Fitting a minibinder to a DUF192 protein from Chamaesiphon

An arginine projects from a loop of the target, a DUF192 domain-containing protein from Chamaesiphon, offering both a positive charge and a long flank for other side chains to lean against. The starting design, an 85-residue minibinder, met it with a helix. All structures and outcomes described here are computational predictions, and none was checked by experiment.

Target sequence: MNQQIDRQPKKPGYSQFYWIFFLVFPFMMQGFKTEEIAGNSPIILPIEAQLINGDKAVDLEVARTKLDIARGLTFRESKDMADDRGMLYAGDFTSDTAFSGKDNKFATDILFLNGNRVAYIDRVEACDKQRCLEHRTNQPYDRVVEVKAGIANKLKIAVGSTVEIRFIPRR

Starting binder: MSEVFDLGEEFQPPLTEDLIYKVVDKAADIVADRYDDDPSGGVRVRKDLDETTDDRPVFRLELKNTGQAFKLTITKDGKYEIEEL

Here is the predicted structure of the unmutated complex.
Amino acid sequence: MNQQIDRQPKKPGYSQFYWIFFLVFPFMMQGFKTEEIAGNSPIILPIEAQLINGDKAVDLEVARTKLDIARGLTFRESKDMADDRGMLYAGDFTSDTAFSGKDNKFATDILFLNGNRVAYIDRVEACDKQRCLEHRTNQPYDRVVEVKAGIANKLKIAVGSTVEIRFIPRR
Amino acid sequence: MSEVFDLGEEFQPPLTEDLIYKVVDKAADIVADRYDDDPSGGVRVRKDLDETTDDRPVFRLELKNTGQAFKLTITKDGKYEIEEL
């Protein structure tokens, strides 16, 4: 997922205007997405949540805008992604949504959540080829968490697991 | 119809997640190279949760350009099978 954008979504007045801008922006992104995404600068977002399974946890960056969701973890070096760090994608997903490892520099586990239940897990390999796999699921889900490959197993998370996403309060 | 392939010398038990997804990538290239003249559309993949077991992962592959679908089955004995659906 590729995009770089605003890392400070805690300003409530801007969220309404950003939603309107988002609706217009996706139509333009169909034509321009490749050029903006072709930039090679990773994004690093602030930690705003945790994924918790029993006594195990990872800290989560939260991607909310279409630009941040599209950028995802692309171009990020493996050393800049701790094993206890992941990304929560809080977007609108459809049955046509797919995830790929294109321009990722490390393999990831992708957890598809339906509420607090893990509905599907996939492994996405980093891909620098012309043709990269597009990972989809036919399971219903409303959120996606991406961690480094192997971390889902380390957290003891499998399809059917109940997990918690806990947002970190800001003052 | 289906075709069976051997993992060959790269197979070492147990069937690890790393090896499984290398096989998925190989199978996707095989079907795309055989059945699609234009790789720009790519290959979609999903795990079949109903048929998959730890010893026998099952995936569905679909060519984006043609909609043609395949079932990939990987088995503990170091083989994989690609079946056109």

That arginine was the target's Arg131. The binder's first helix presented acidic side chains to it and to target Arg123 and Lys129. Alongside, the binder's second strand formed backbone hydrogen bonds with target Glu134, Arg136 and Tyr120. Each candidate was built from the current lead, initially this design, and compared with it.

The first candidate combined D25N and V43A. Binder Asp25 had formed a salt bridge with target Lys129, while Val43 lay against target Leu133 and paired its backbone with Glu134. The pair was flagged as probably far looser than the current lead and was dropped. No reliable placement emerged. Alanine may have covered the leucine poorly, but the lost charge could also have contributed.

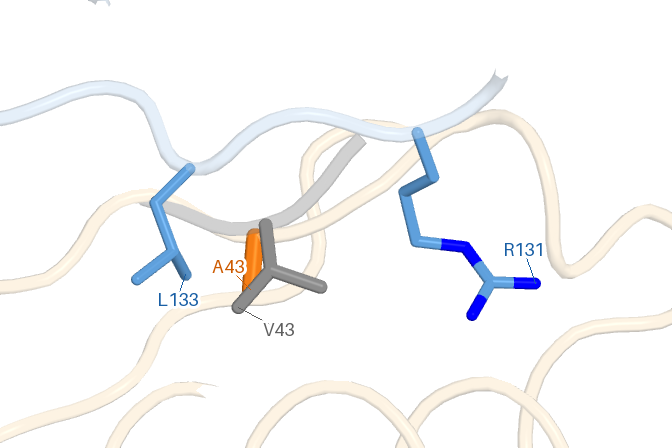
V43A overlaid on the earlier pose near target Arg131 and Leu133, with the old side chain gray, the new one orange and target residues blue. Dashes in these pictures mark polar contacts in a single prediction; the text counts only contacts that most of the models share.

Next came E17Q with P39E. Binder Glu17 had made a salt bridge to target Arg123, and Pro39, in a loop, grazed target Gln130 and Arg131. With both included, the binder was predicted to underperform the current lead, which stayed. Its position on the target became uncertain. Neutralizing the glutamate or freeing a loop stiffened by proline could each have been responsible.

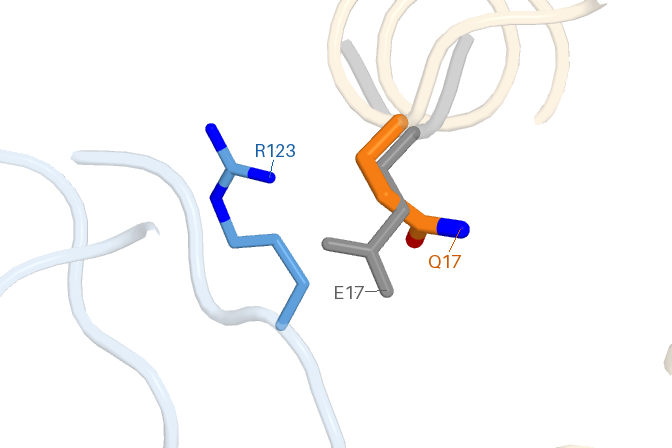
E17Q overlaid on the earlier pose beside target Arg123.

P39D replaced the same proline, together with K64R at a binder lysine that had rested against target Glu134 in a salt bridge. Predicted affinity fell sharply, and both were discarded. The binder had no dependable pose. Since arginine preserves the charge, the cause may have been its bulkier tip or, again, an acid in place of proline.

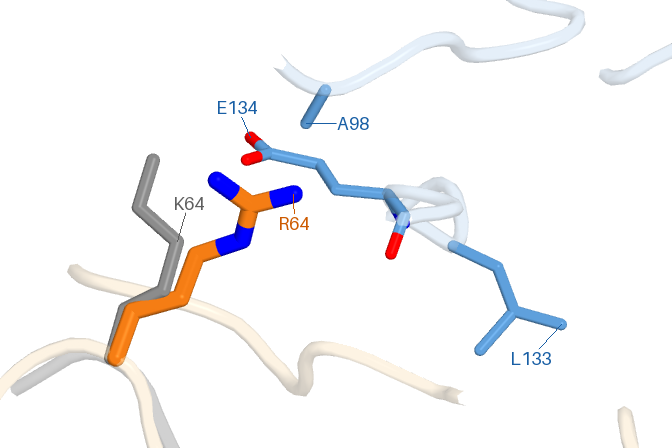
K64R overlaid on the earlier pose near target Ala98, Leu133 and Glu134.

Y21R and L49A followed. The binder's Tyr21 had hydrogen-bonded to target Asp122 and leaned on Arg123, while its Leu49 nestled against target Tyr120 and Gln139. This candidate came out as probably much looser and was set aside. It could not be docked with confidence. Placing a positive charge beside Arg123 and removing nonpolar bulk beside Tyr120 were both plausible costs.

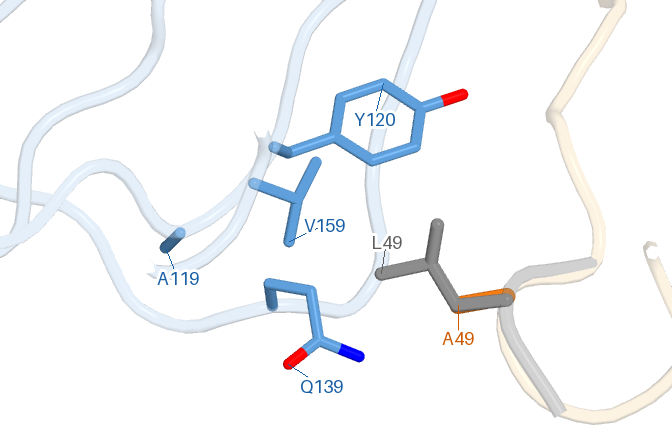
L49A overlaid on the earlier pose among target Ala119, Tyr120, Gln139 and Val159.

Another candidate paired E9S, at a binder loop residue with no steady target contact, with D25E, at the aspartate bridging to target Lys129. So changed, the binder was expected to outbind the current lead, and it took over. Ser9 also stayed clear of the target. Glu25 gave up the salt bridge and only brushed target Glu125 and Leu133, while binder Glu17 settled against target Arg123. The helix may have seated better, though neither change could be credited alone. The bridge from position 25 was evidently dispensable.

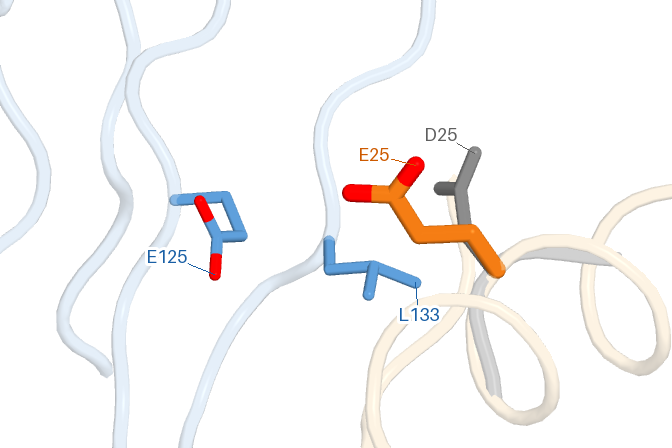
D25E near target Glu125 and Leu133, with the old binder overlaid on the new pose.

A32Q was then tried alone, at a binder helix alanine that sat against target Arg131. Modelled affinity was greatly reduced, and the change was not kept. No trustworthy pose remained to explain why. Perhaps the longer side chain could not be accommodated with the arginine and its surroundings arranged as they were.

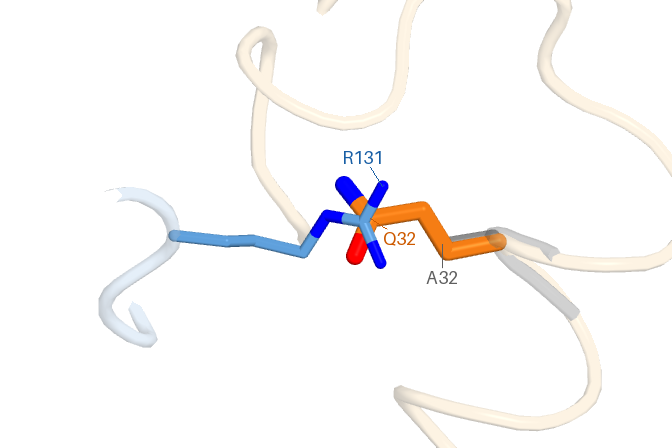
A32Q overlaid on the earlier pose beside target Arg131.

N65D altered a binder loop asparagine that had no lasting contact with the target. It registered as probably indistinguishable from the current lead, which was retained. The aspartate made no steady contact either, so its charge presumably had little to act on.

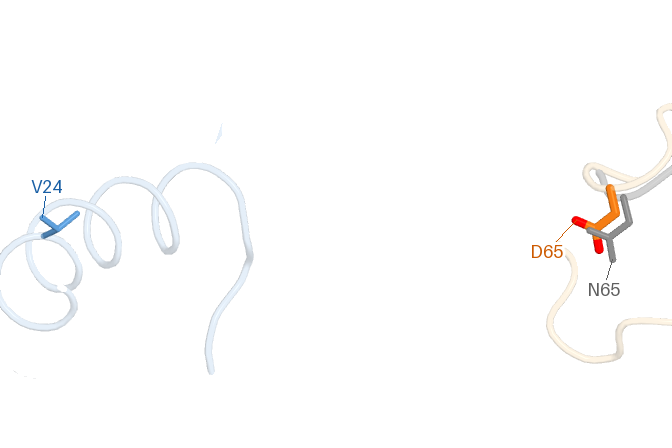
N65D shown with target Val24.

E17Y put an aromatic ring in place of the binder glutamate lying along target Arg123. With it present, the binder was predicted to fall short of the current lead, and it was rejected. Tyrosine still lay against the arginine. Contact alone apparently did not replace the attraction of a negative charge, a reading that also fitted the earlier glutamine.

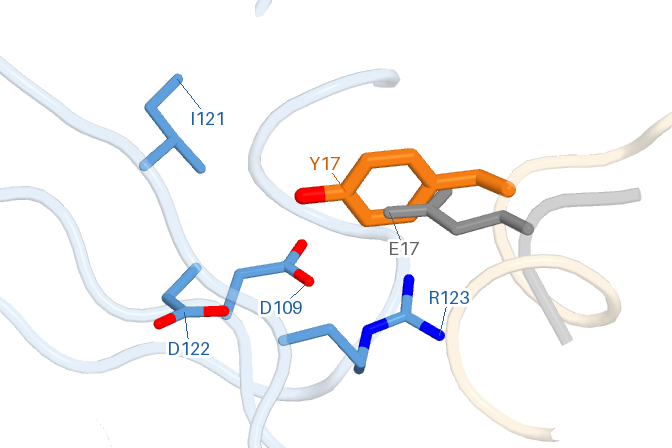
E17Y among target Asp109, Ile121, Asp122 and Arg123.

D33Q and K47V came together. Binder Asp33 had formed a salt bridge with target Arg131, and Lys47 lay along target Tyr120 with a backbone hydrogen bond to it. Computed affinity dropped steeply, and neither was carried forward. The binding position was unresolved. Short, branched valine may have been unable to cover the ring as lysine had, although the neutralized aspartate could have shared the blame.

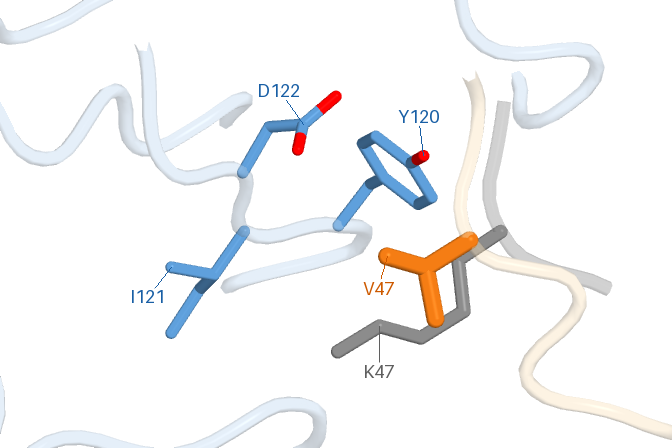
K47V overlaid on the earlier pose near target Tyr120, Ile121 and Asp122.

E17D shortened the binder acid beside target Arg123, and Y35F removed a hydroxyl from a helix residue with no steady target contact. The candidate was judged likely to bind about as well as the current lead and did not replace it. Asp17 formed a salt bridge with the arginine, while Phe35 remained out of contact. Charge seemed to matter more than length at position 17.

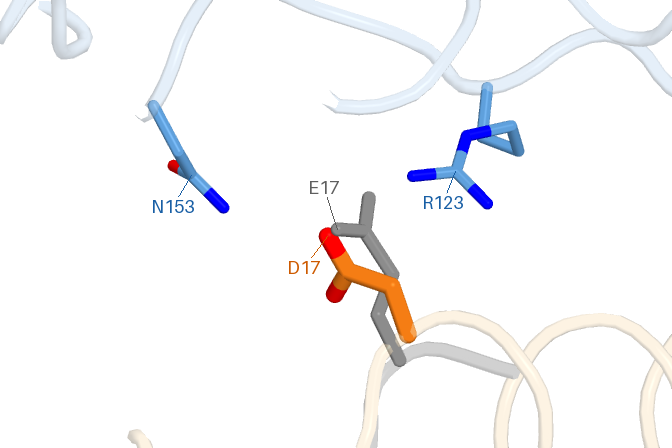
E17D near target Arg123 and Asn153.

F5I changed a residue of the binder's first strand without steady target contact, and R46S shortened a second-strand arginine that rested on target Asn138. Carrying both, the binder was expected to trail the current lead, so they were dropped. Ile5 made no steady contact, and Ser46 only skimmed target Tyr120 and Arg136. Binder Lys22 gained a salt bridge to target Glu125, but Glu17 no longer lay against target Arg123, and Tyr21 lost its hydrogen bond to target Asp122. Serine may have been too short to support the interface, though F5I could have disturbed the fold.

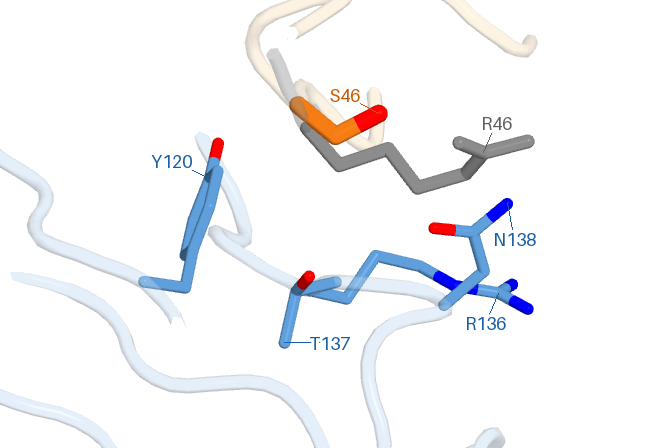
R46S near target Tyr120, Arg136, Thr137 and Asn138.

S40T and G42R fell in the binder loop before the second strand, where Ser40 had grazed target Gln130 and Gly42 had grazed target Arg131. Predicted affinity improved, and this became the current lead. Thr40 pressed against Gln130, and Arg42 lay against target Glu134 in a salt bridge, as binder Lys64 lost its hold there. Binder Asp38 gained a backbone hydrogen bond with Arg131, and Arg44 a salt bridge with target Asp96. The loop probably helped by engaging a surface it had only skirted, but the two changes were not separated.

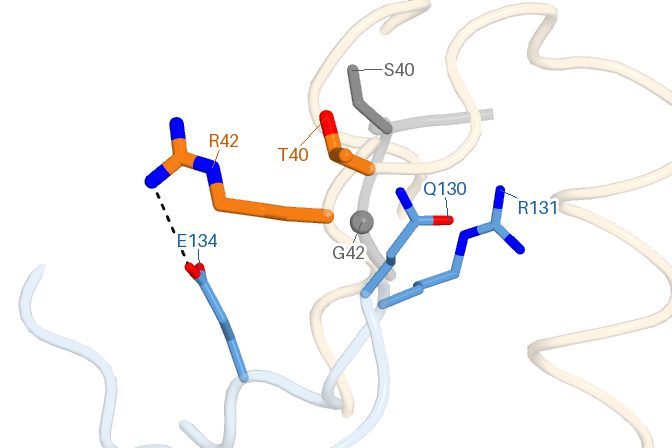
G42R and S40T near target Gln130, Arg131 and Glu134.

A32Q was tried again on this background, where binder Ala32 still sat against target Arg131. It was flagged as probably tighter than the current lead and was adopted. Gln32 lay against Arg131, as did binder Arg42 despite their like charges, and Lys64 regained its bridge to target Glu134. The binder lost Asp33's salt bridge and Pro39's backbone hydrogen bond to Arg131, along with Thr40's packing against target Gln130. Only S40T and G42R distinguished this candidate from the earlier A32Q, so the altered loop likely let the glutamine fit.

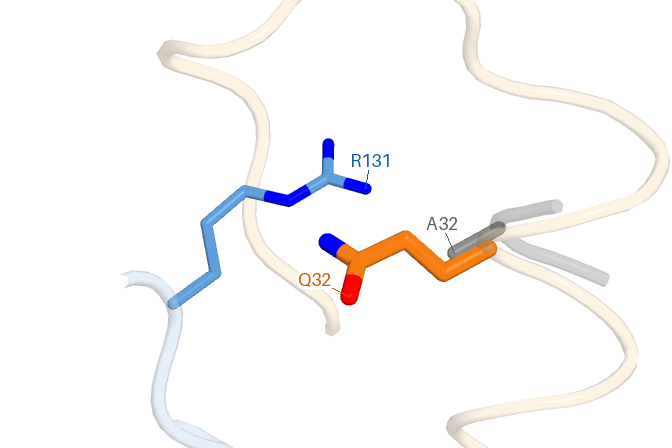
A32Q beside target Arg131.

R46Q replaced the binder arginine resting on target Asn138. As long as it was included, the binder was predicted to underperform the current lead, and arginine was kept. Gln46 only lightly touched target Tyr120, Arg136, Thr137 and Asn138. As with serine, a shorter, neutral side chain seemed unable to make firm contact.

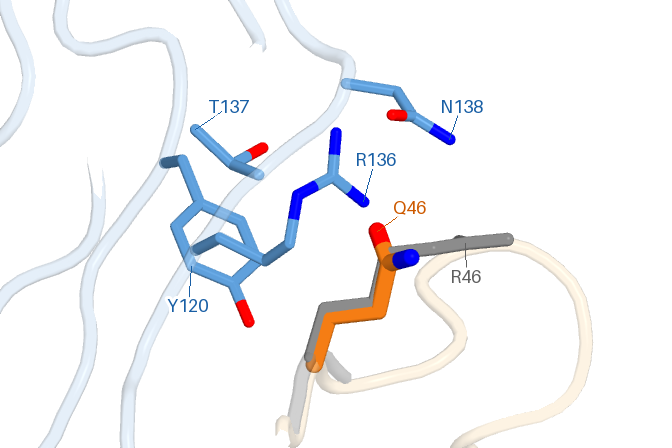
R46Q near target Tyr120, Arg136, Thr137 and Asn138.

D36N neutralized a binder loop aspartate at the fringe of target Arg131. Expected affinity was much reduced, and the change was discarded. Asn36 had no steady contact, and the pose shifted. So faint an original contact hardly explained the loss, though the charge may have attracted the arginine from a distance or helped shape the loop.

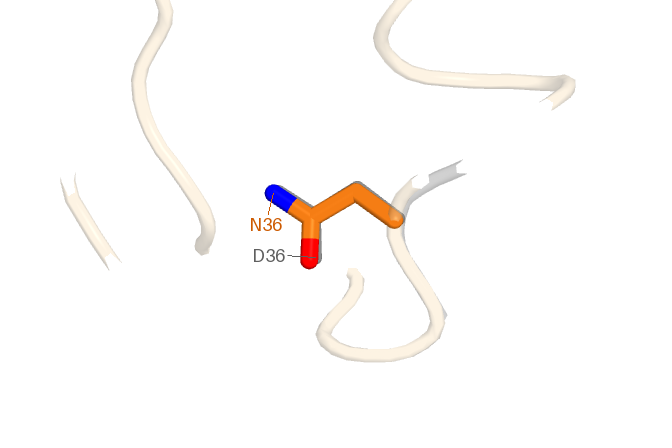
D36N, with the old binder overlaid on the new pose and no target residue close enough to draw.

The best design overall therefore carried E9S, D25E, A32Q, S40T and G42R. It had a confidently modelled interface and was predicted to bind far better than the start.

Final binder: MSEVFDLGSEFQPPLTEDLIYKVVEKAADIVQDRYDDDPTGRVRVRKDLDETTDDRPVFRLELKNTGQAFKLTITKDGKYEIEEL

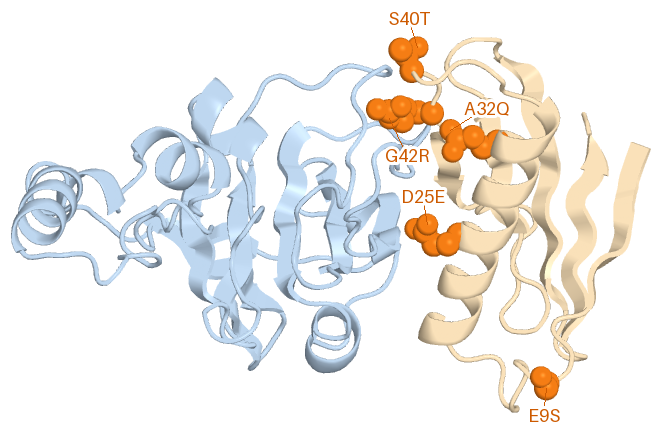
The final complex, with the target pale blue, the binder pale orange and side chains differing from the start as orange spheres.

For this target, the predictions favor a binder strand that pairs its backbone with target Glu134 and Arg136. The best design placed nonpolar Val43 and Val45 against target Leu133, long Arg46 against target Asn138, and Lys47 and Leu49 against target Tyr120. On the helix, the predictions favor an acid at position 17 facing target Arg123, accompanied by Asp18 and Tyr21, while Asp29 meets target Lys129. Around target Arg131 they favor Gln32, provided the loop carries Thr40 and Arg42, with the basic residues at binder positions 42, 44 and 64 gathered near target Glu134.

They argue against neutralizing binder positions 17 or 36 and against shortening Arg46. Trimming positions 43, 47 or 49, or replacing Tyr21 or Pro39, also looks risky, though each was tested only alongside another change. Near Arg131 especially, a side chain should be judged together with its neighbours.